Interviewer: The target is a carboxymuconolactone decarboxylase-like domain-containing protein from Actinomycetes.

Target sequence: MRSPEDVERGRARFAEIMSFPAPTSDVPFVRDGVVASVFGDLWTRDGLSDRDRRLISITCACQSAVPGAIEQHLRAALGSGDLSMAELQEFLLHFAYYAGWPRASQVHQILTALAAELGPETEAPA

Starting binder: MSQRQRVLRFILAHLASLLRQGLLPDPEKFVEEYIPIHIKDFKKYFKTKEEKEELARAARRVVREYKESGGSEEFFRKYR

A model of the two together, with the target as the first chain:
């Protein structure tokens, strides 16, 4: 069971990366795994930038075809300003070539909906 | 629609998408933590006290409407 300090570090980092408050739960998968280990340990390392780590996480979510995870990671990337809509469109094209066009079409639909929320003249926030 | 109004809509749609996922046992507590995160993330659009209060009121309204609707599809369509 991770220390309260490890959990709090994970919560702070989760909010920075995901742009919403980390779930509050005593379930080990959530508390010790997602919050303390993923966001507290992994996302606090220096070896890759936040932007690079986002692209890896987005790729994994897209490859797993989990629409909720895809949407939340894309929203966080846009909201933080780490990736622009233009950069995410380039990511989508790159992903399609390597992962296949049917799966990429699902990601395209999600990204298109997010672009509509921001509007045609709106750049990515922040 | 102004850029700030578009950003506000994006923030409210994000909150609604999290409510749809169904893993928020206490939406009123969640939204109180959600608001300051977005004020920080979208700092250039929410500078004055009035602008920050607008975001806070709008986000709290989303949660109130969610609870009143019972999470109906009509509610989620409004915040799409």
């Amino acid at each position: 069971m991770r220390s309260p300090e490890d959990v709090e570090r994970g919560r702070a980092r989760f909010a920075e990366i995901m742009s919403f408050p980390a779930p509050t739960s005593d379930v080990p998968f959530v508390r010790d795994g997602v919050v303390a280990s993923v966001f507290g340990d992994l996302w606090t390392r220096d070896g890759l930038s936040d932007r690079d780590r986002r692209l890896i996480s987005i790729t994994c979510a897209c490859q797993s075809a989990v629409p909720g995870a895809i949407e939340q990671h894309l929203r966080a990337a846009l909201g933080s300003g780490d990736l622009s809509m233009a950069e995410l469109q380039e990511f989508l094209l790159h992903f399609a070539y390597y992962a296949g066009w049917p799966r990429a079409s699902q990601v395209h639909q999600i990204l298109t909906a997010l672009a509509a929320e921001l509007g045609p003249e709106t750049e990515a926030p922040a | 629609m102004s850029q700030r109004q578009r950003v506000l809509r994006f923030i409210l749609a994000h909150l609604a998408s999290l409510l749809r996922q169904g893993l928020l046992p206490d939406p009123e507590k969640f939204v109180e933590e959600y608001i300051p995160i977005h004020i920080k993330d979208f700092k250039k659009y929410f500078k004055t006290k009035e602008e920050k209060e607008e975001l806070a009121r709008a986000a709290r309204r989303v949660v109130r409407e969610y609870k009143e609707s019972g999470g109906s599809e009509e509610f989620f369509r409004k915040y799409r």

Designer: Every structure and every effect on binding here is a computed prediction, not a measurement.

Interviewer: What does D41N, in the binder's second helix, do to binding?

Designer: It enhances predicted binding and becomes the current lead. Asp41 and Asn41 both hydrogen bond to target Ser19, so the gain may come from shedding a negative charge while keeping that bond.

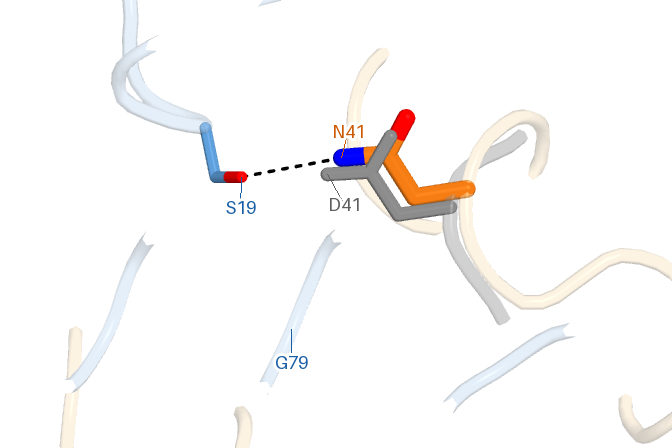
D41N near target Ser19 and Gly79, with the old side chain gray, the new one orange and target residues blue. Dashes in these pictures mark polar contacts in a single prediction; the discussion ignores those that don't recur across predictions.

Interviewer: Suppose we add A13S in the first helix. An upgrade?

Designer: More of a predicted wash, so the lead stands. Ala13 rests against target Glu117, while serine hydrogen bonds to it and to target Arg75. Binder Arg9 gains contacts too, without a net benefit.

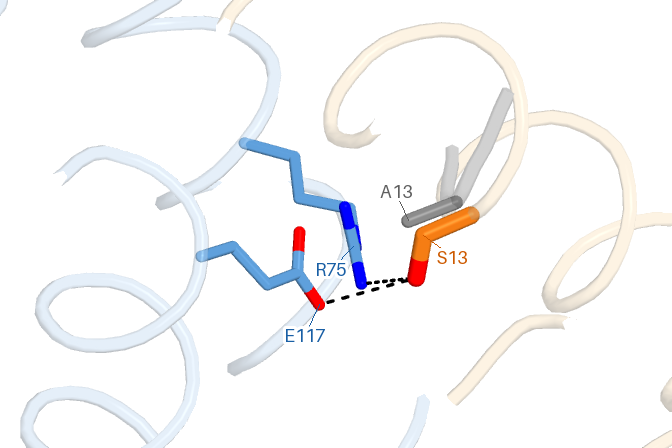
A13S with target Arg75 and Glu117.

Interviewer: Do L8V and E33D together make the binder stick better?

Designer: Yes, predicted binding improves, and both carry forward. Neither Leu8 nor Val8 steadily touches the target. The shorter Asp33 stays against target Pro21 but gives up a salt bridge to target Arg11, while binder Arg6 gains contact with target Leu118. Neither mutation can claim the credit alone.

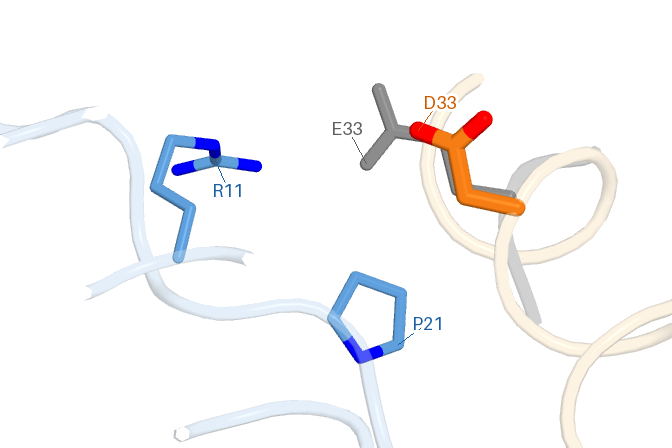
E33D with target Arg11 and Pro21.

Interviewer: How does F10E affect binding?

Designer: Predicted binding falls sharply. Phe10, in the first helix, lies against target Arg75, Glu117 and Leu118. With glutamate, the binder has no reliable placement. A charged group probably cannot replace a ring that covers leucine and the greasy stems of those charged residues.

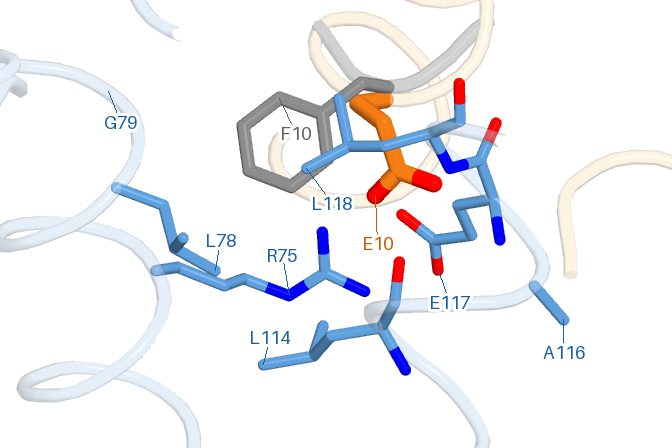
F10E laid onto the earlier design's pose, with target Arg75, Glu117 and Leu118.

Interviewer: Would A13K with I37L be an upgrade?

Designer: No, a large predicted downgrade. Lys13 leans on target Glu117, which alanine only grazes. In the second helix, Ile37 fits against target Ala15, Ser19, Phe20 and Pro21, and leucine loses the proline. Binder Gln3 also loses its hydrogen bond to target Glu121. Altered branching at 37 may matter, but either mutation could be responsible.

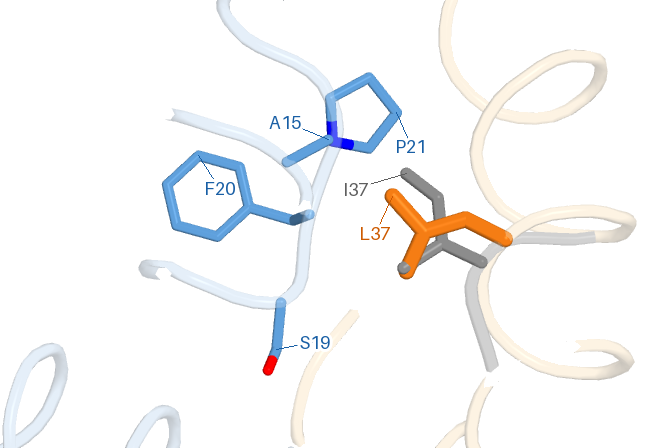
I37L with target Ala15, Ser19, Phe20 and Pro21.

Interviewer: Does F10V tighten binding?

Designer: No, predicted binding is far worse, again without a dependable pose. Valine is hydrophobic but probably too short to span target Arg75, Glu117 and Leu118. Together with the glutamate result, that suggests this position needs a large nonpolar surface.

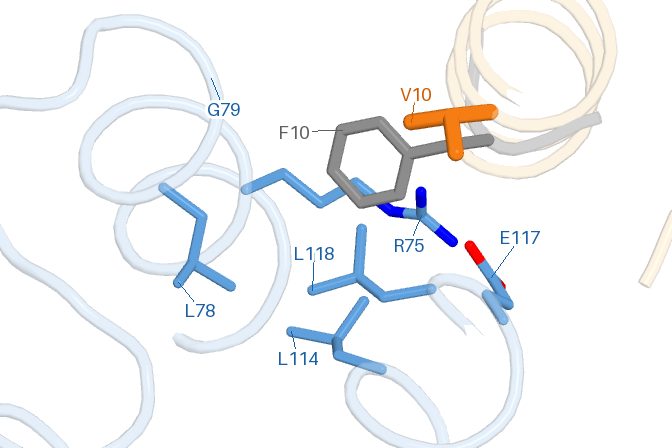
F10V with target Arg75, Glu117 and Leu118.

Interviewer: What is the consequence of F42Y, in the loop after the second helix?

Designer: Reduced predicted binding. Tyrosine keeps phenylalanine's contacts with target Gly79 and Pro125, and hydrogen bonds to the Gly79 backbone. However, binder Arg6 loses target Leu118 and Gly119, so accommodating the hydroxyl may shift the binder.

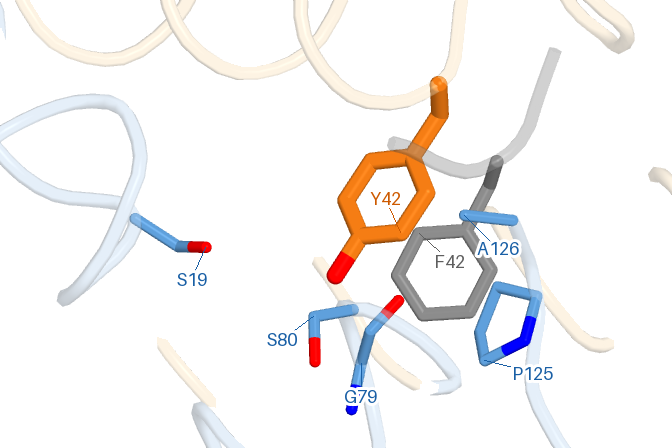
F42Y with target Gly79 and Pro125.

Interviewer: Suppose we swap in I37Y. Is that a step up?

Designer: No, a predicted step down. Tyrosine keeps isoleucine's partners and hydrogen bonds to the backbone of target Ala15. But binder Arg6, Phe10 and Tyr34 lose contact with target Leu118, Arg75 and Pro21, respectively. The bulky ring may push its neighbors out of place.

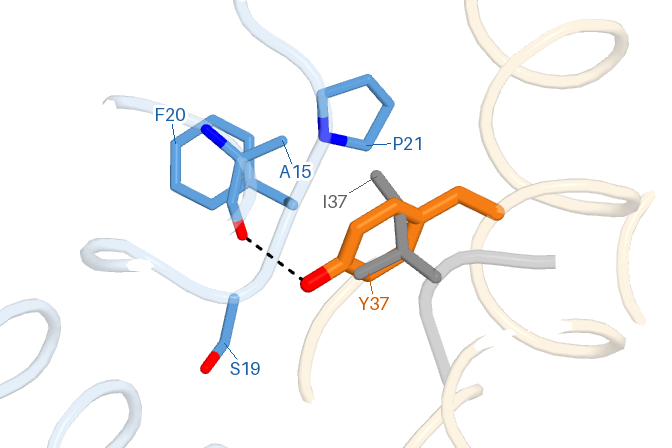
I37Y with target Ala15, Ser19, Phe20 and Pro21.

Interviewer: Do L18E and Q21N, in the first helix, help it stick?

Designer: No, predicted binding is much worse. Leu18 sits against target Phe20 and Gln72. Glutamate hydrogen bonds to Gln72 but puts a charge beside the aromatic ring. The shorter Asn21 nearly loses Gln72, and binder His14 and Ser17 stop hydrogen bonding to it. Either mutation could be disrupting this cluster.

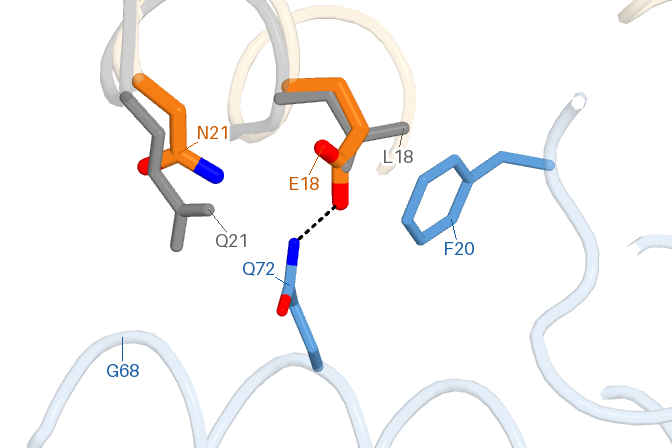
L18E and Q21N with target Phe20, Gly68 and Gln72.

Interviewer: What do Q3R and L19M do together?

Designer: They enhance predicted binding, giving a new lead. Near the binder's N-terminus, Gln3 hydrogen bonds to the backbone of target Glu121. The longer arginine keeps that bond, rests against Glu121 and also bonds to the backbone of target Leu118. Neither Leu19 nor Met19 makes steady target contact, so Arg3 is the likelier contributor, though it isn't isolated.

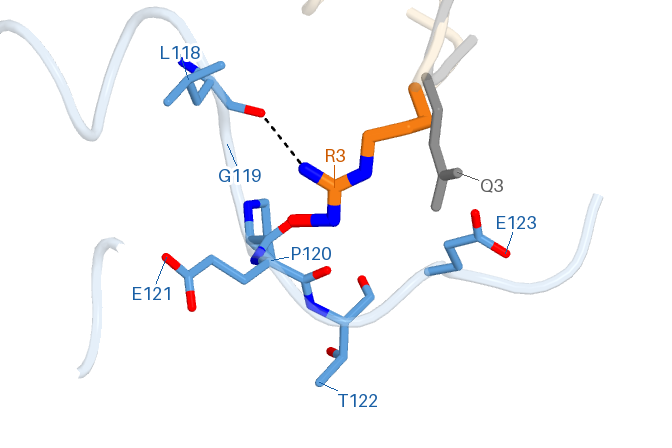
Q3R with target Leu118 and Glu121.

Interviewer: Would A13S be an upgrade on this lead?

Designer: No, a predicted wash again. Serine turns alanine's glancing contact with target Arg75 and Glu117 into hydrogen bonds, and binder Gln21 gains one to target Gln72. Such bonds may only replace those made with water.

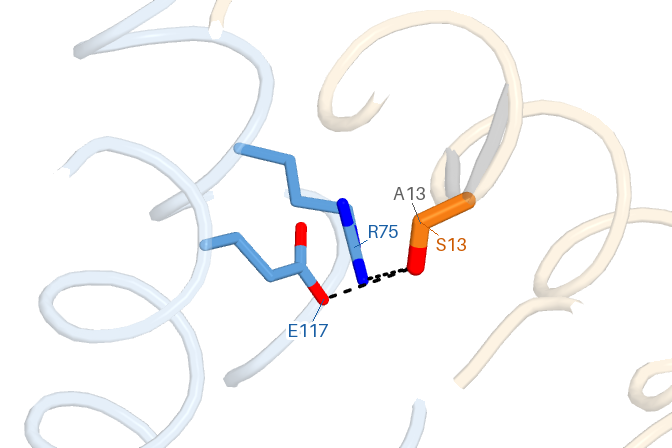
A13S with target Arg75 and Glu117.

Interviewer: Does Y34F, in the second helix, improve binding?

Designer: No, predicted binding stays roughly level, and the lead keeps Tyr34. Tyrosine touches target Phe20 and Pro21, phenylalanine only Pro21, while binder Ser17 gains a hydrogen bond to target Glu71. The hydroxyl appears dispensable.

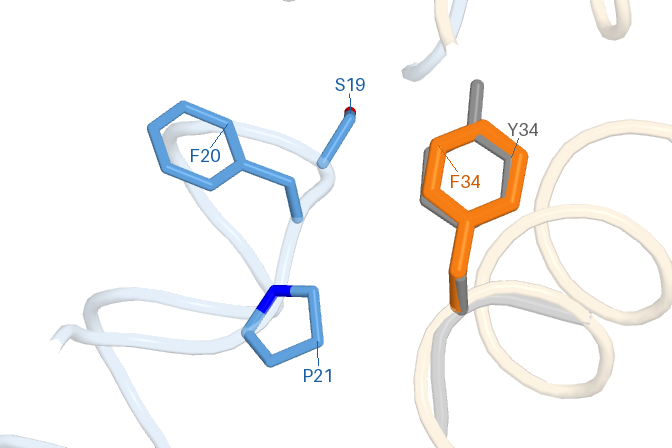
Y34F with target Ser19, Phe20 and Pro21.

Interviewer: What is the effect of K43S?

Designer: Predicted binding is essentially unaltered, so it isn't kept. Neither side chain at this loop position steadily touches the target, which probably explains the tolerance.

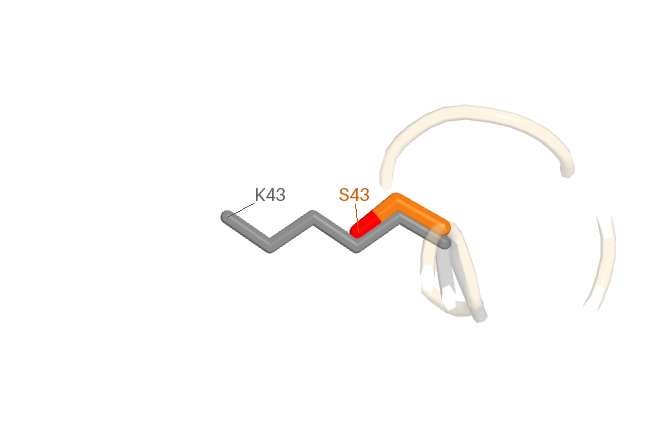
K43S, with no target residue close enough to draw.

Interviewer: Suppose R6E and R9D go into the first helix. An upgrade?

Designer: No, a steep predicted downgrade. Arg6 rests on target Leu118, which glutamate only brushes. Arg9 lies against target Glu117 and hydrogen bonds to the backbone there and at Ala116, while aspartate makes no steady contact. Binder Phe10 loses much of its packing too. The paired charge reversals plausibly repel this acidic stretch of the target.

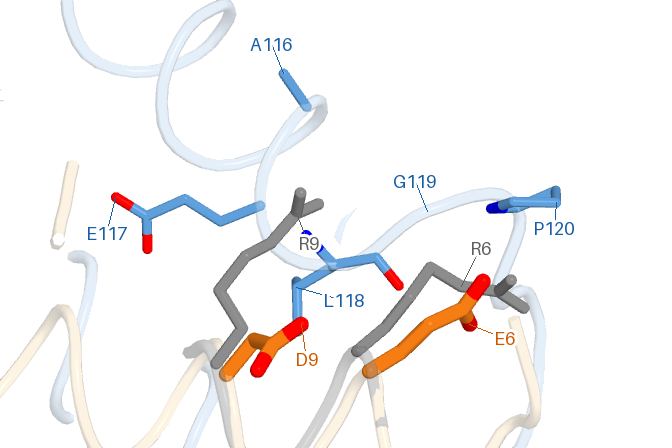
R6E and R9D with target Ala116, Glu117 and Leu118.

Interviewer: Do R6I and N41E strengthen the hold?

Designer: No, predicted binding worsens. Ile6 still touches target Leu118. Glu41 keeps asparagine's contacts with target Ser19 and Gly79 and adds a hydrogen bond to the backbone of target Ser80. However, binder Arg9 loses its hold on the target. A penalty for negative charge at 41 would fit the D41N result, but R6I confounds that reading.

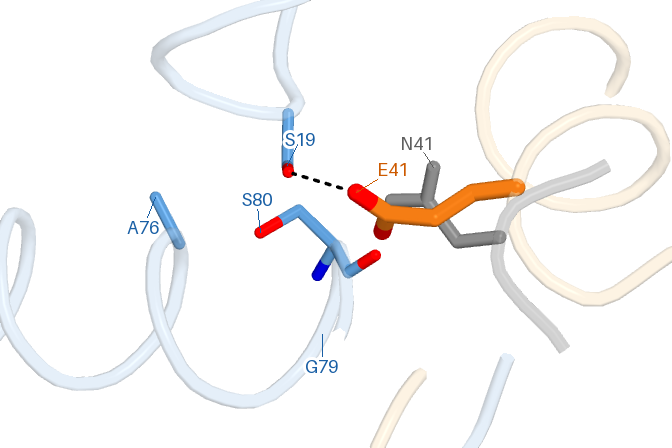
N41E with target Ser19, Gly79 and Ser80.

Interviewer: What follows from combining L12S and K43S?

Designer: Little change in predicted binding, so the lead stays. Neither position steadily contacts the target before or after. Binder Ser17 gains a hydrogen bond to target Glu71, with no evident payoff.

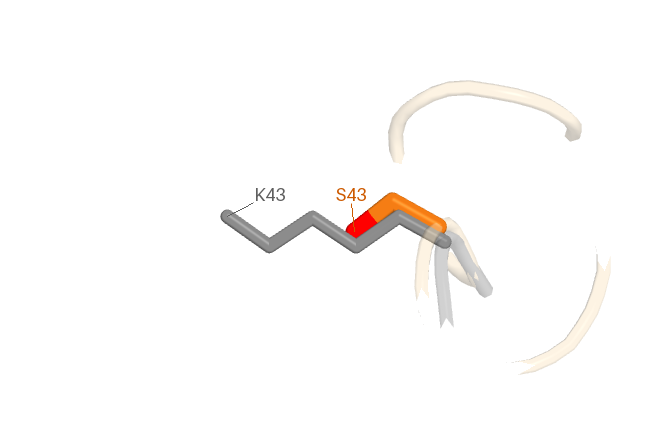
K43S, with no target residue near enough to show.

Interviewer: Would R3F with Y34D be a step up?

Designer: No, a large predicted step down. Phe3 lies against target Leu118, Pro120 and Glu121 but cannot make arginine's hydrogen bonds. Asp34 keeps target Pro21 and loses Phe20. Since Y34F loses that contact harmlessly, the trouble may be the new charge, the missing ring or the loss of Arg3.

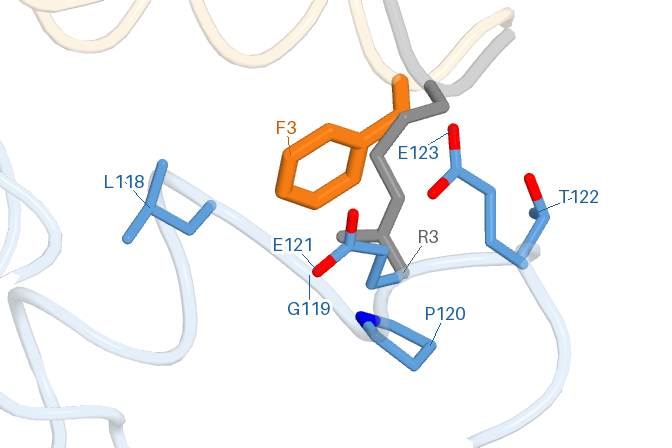
R3F with target Leu118, Pro120 and Glu121.

Interviewer: Does I37V make it stick better?

Designer: No, predicted binding is far worse. Just one carbon smaller, valine keeps target Ser19 but loses Ala15, Phe20 and Pro21. Binder Arg9 also lets go of target Ala116 and Glu117. Alongside the leucine and tyrosine variants, this suggests a site that selects for isoleucine's size and shape.

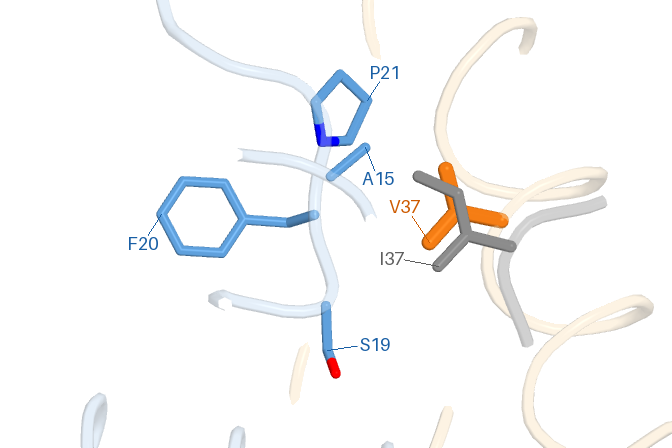
I37V with target Ala15, Ser19, Phe20 and Pro21.

Interviewer: What do D33E and E51N do to binding?

Designer: Predicted binding is about unchanged, so neither is kept. Glu33 touches target Pro21 just as aspartate does, and position 51, in the third helix, makes no steady contact either way. Binder Arg9 loses its target contacts here too, so that loss alone need not be costly.

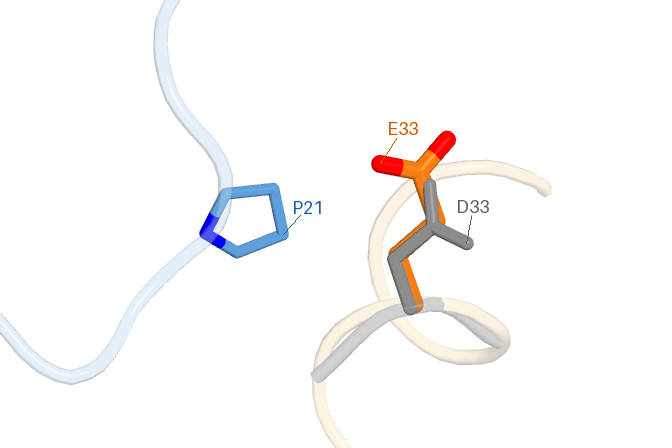
D33E with target Pro21.

Interviewer: Which design comes out best overall?

Designer: The lead carrying Q3R, L8V, L19M, E33D and D41N. It is predicted to bind far better than the start, with a confidently modelled interface.

Final binder: MSRRQRVVRFILAHLASLMRQGLLPDPEKFVEDYIPIHIKNFKKYFKTKEEKEELARAARRVVREYKESGGSEEFFRKYR

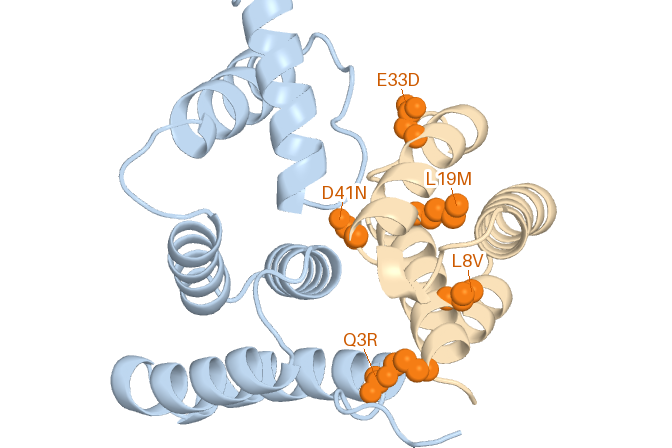
The final complex, with the target pale blue, the binder pale orange and side chains that differ from the start as orange spheres.

Interviewer: So what does this target want from a binder?

Designer: The predictions favor two well-fitted hydrophobic anchors: Phe10 against target Arg75, Leu78, Glu117 and Leu118, and Ile37 against target Ala15 and the Ser19 to Pro21 loop. Binder Leu18, Phe30 and a ring at 34 extend the cover over that loop.

Around these, they favor neutral Asn41 beside target Ser19, phenylalanine at 42, and binder His14, Ser17 and Gln21 around target Gln72. Arginines at 3, 6 and 9 appear to suit the acidic stretch from target Glu117 to Glu121, though that evidence comes from paired mutations.

They argue against shrinking or charging position 10, resizing 37 and, less certainly, placing acids at 6, 9, 18, 34 or 41. Extra hydrogen bonds alone bring no reliable predicted gain, especially when they disturb the existing packing.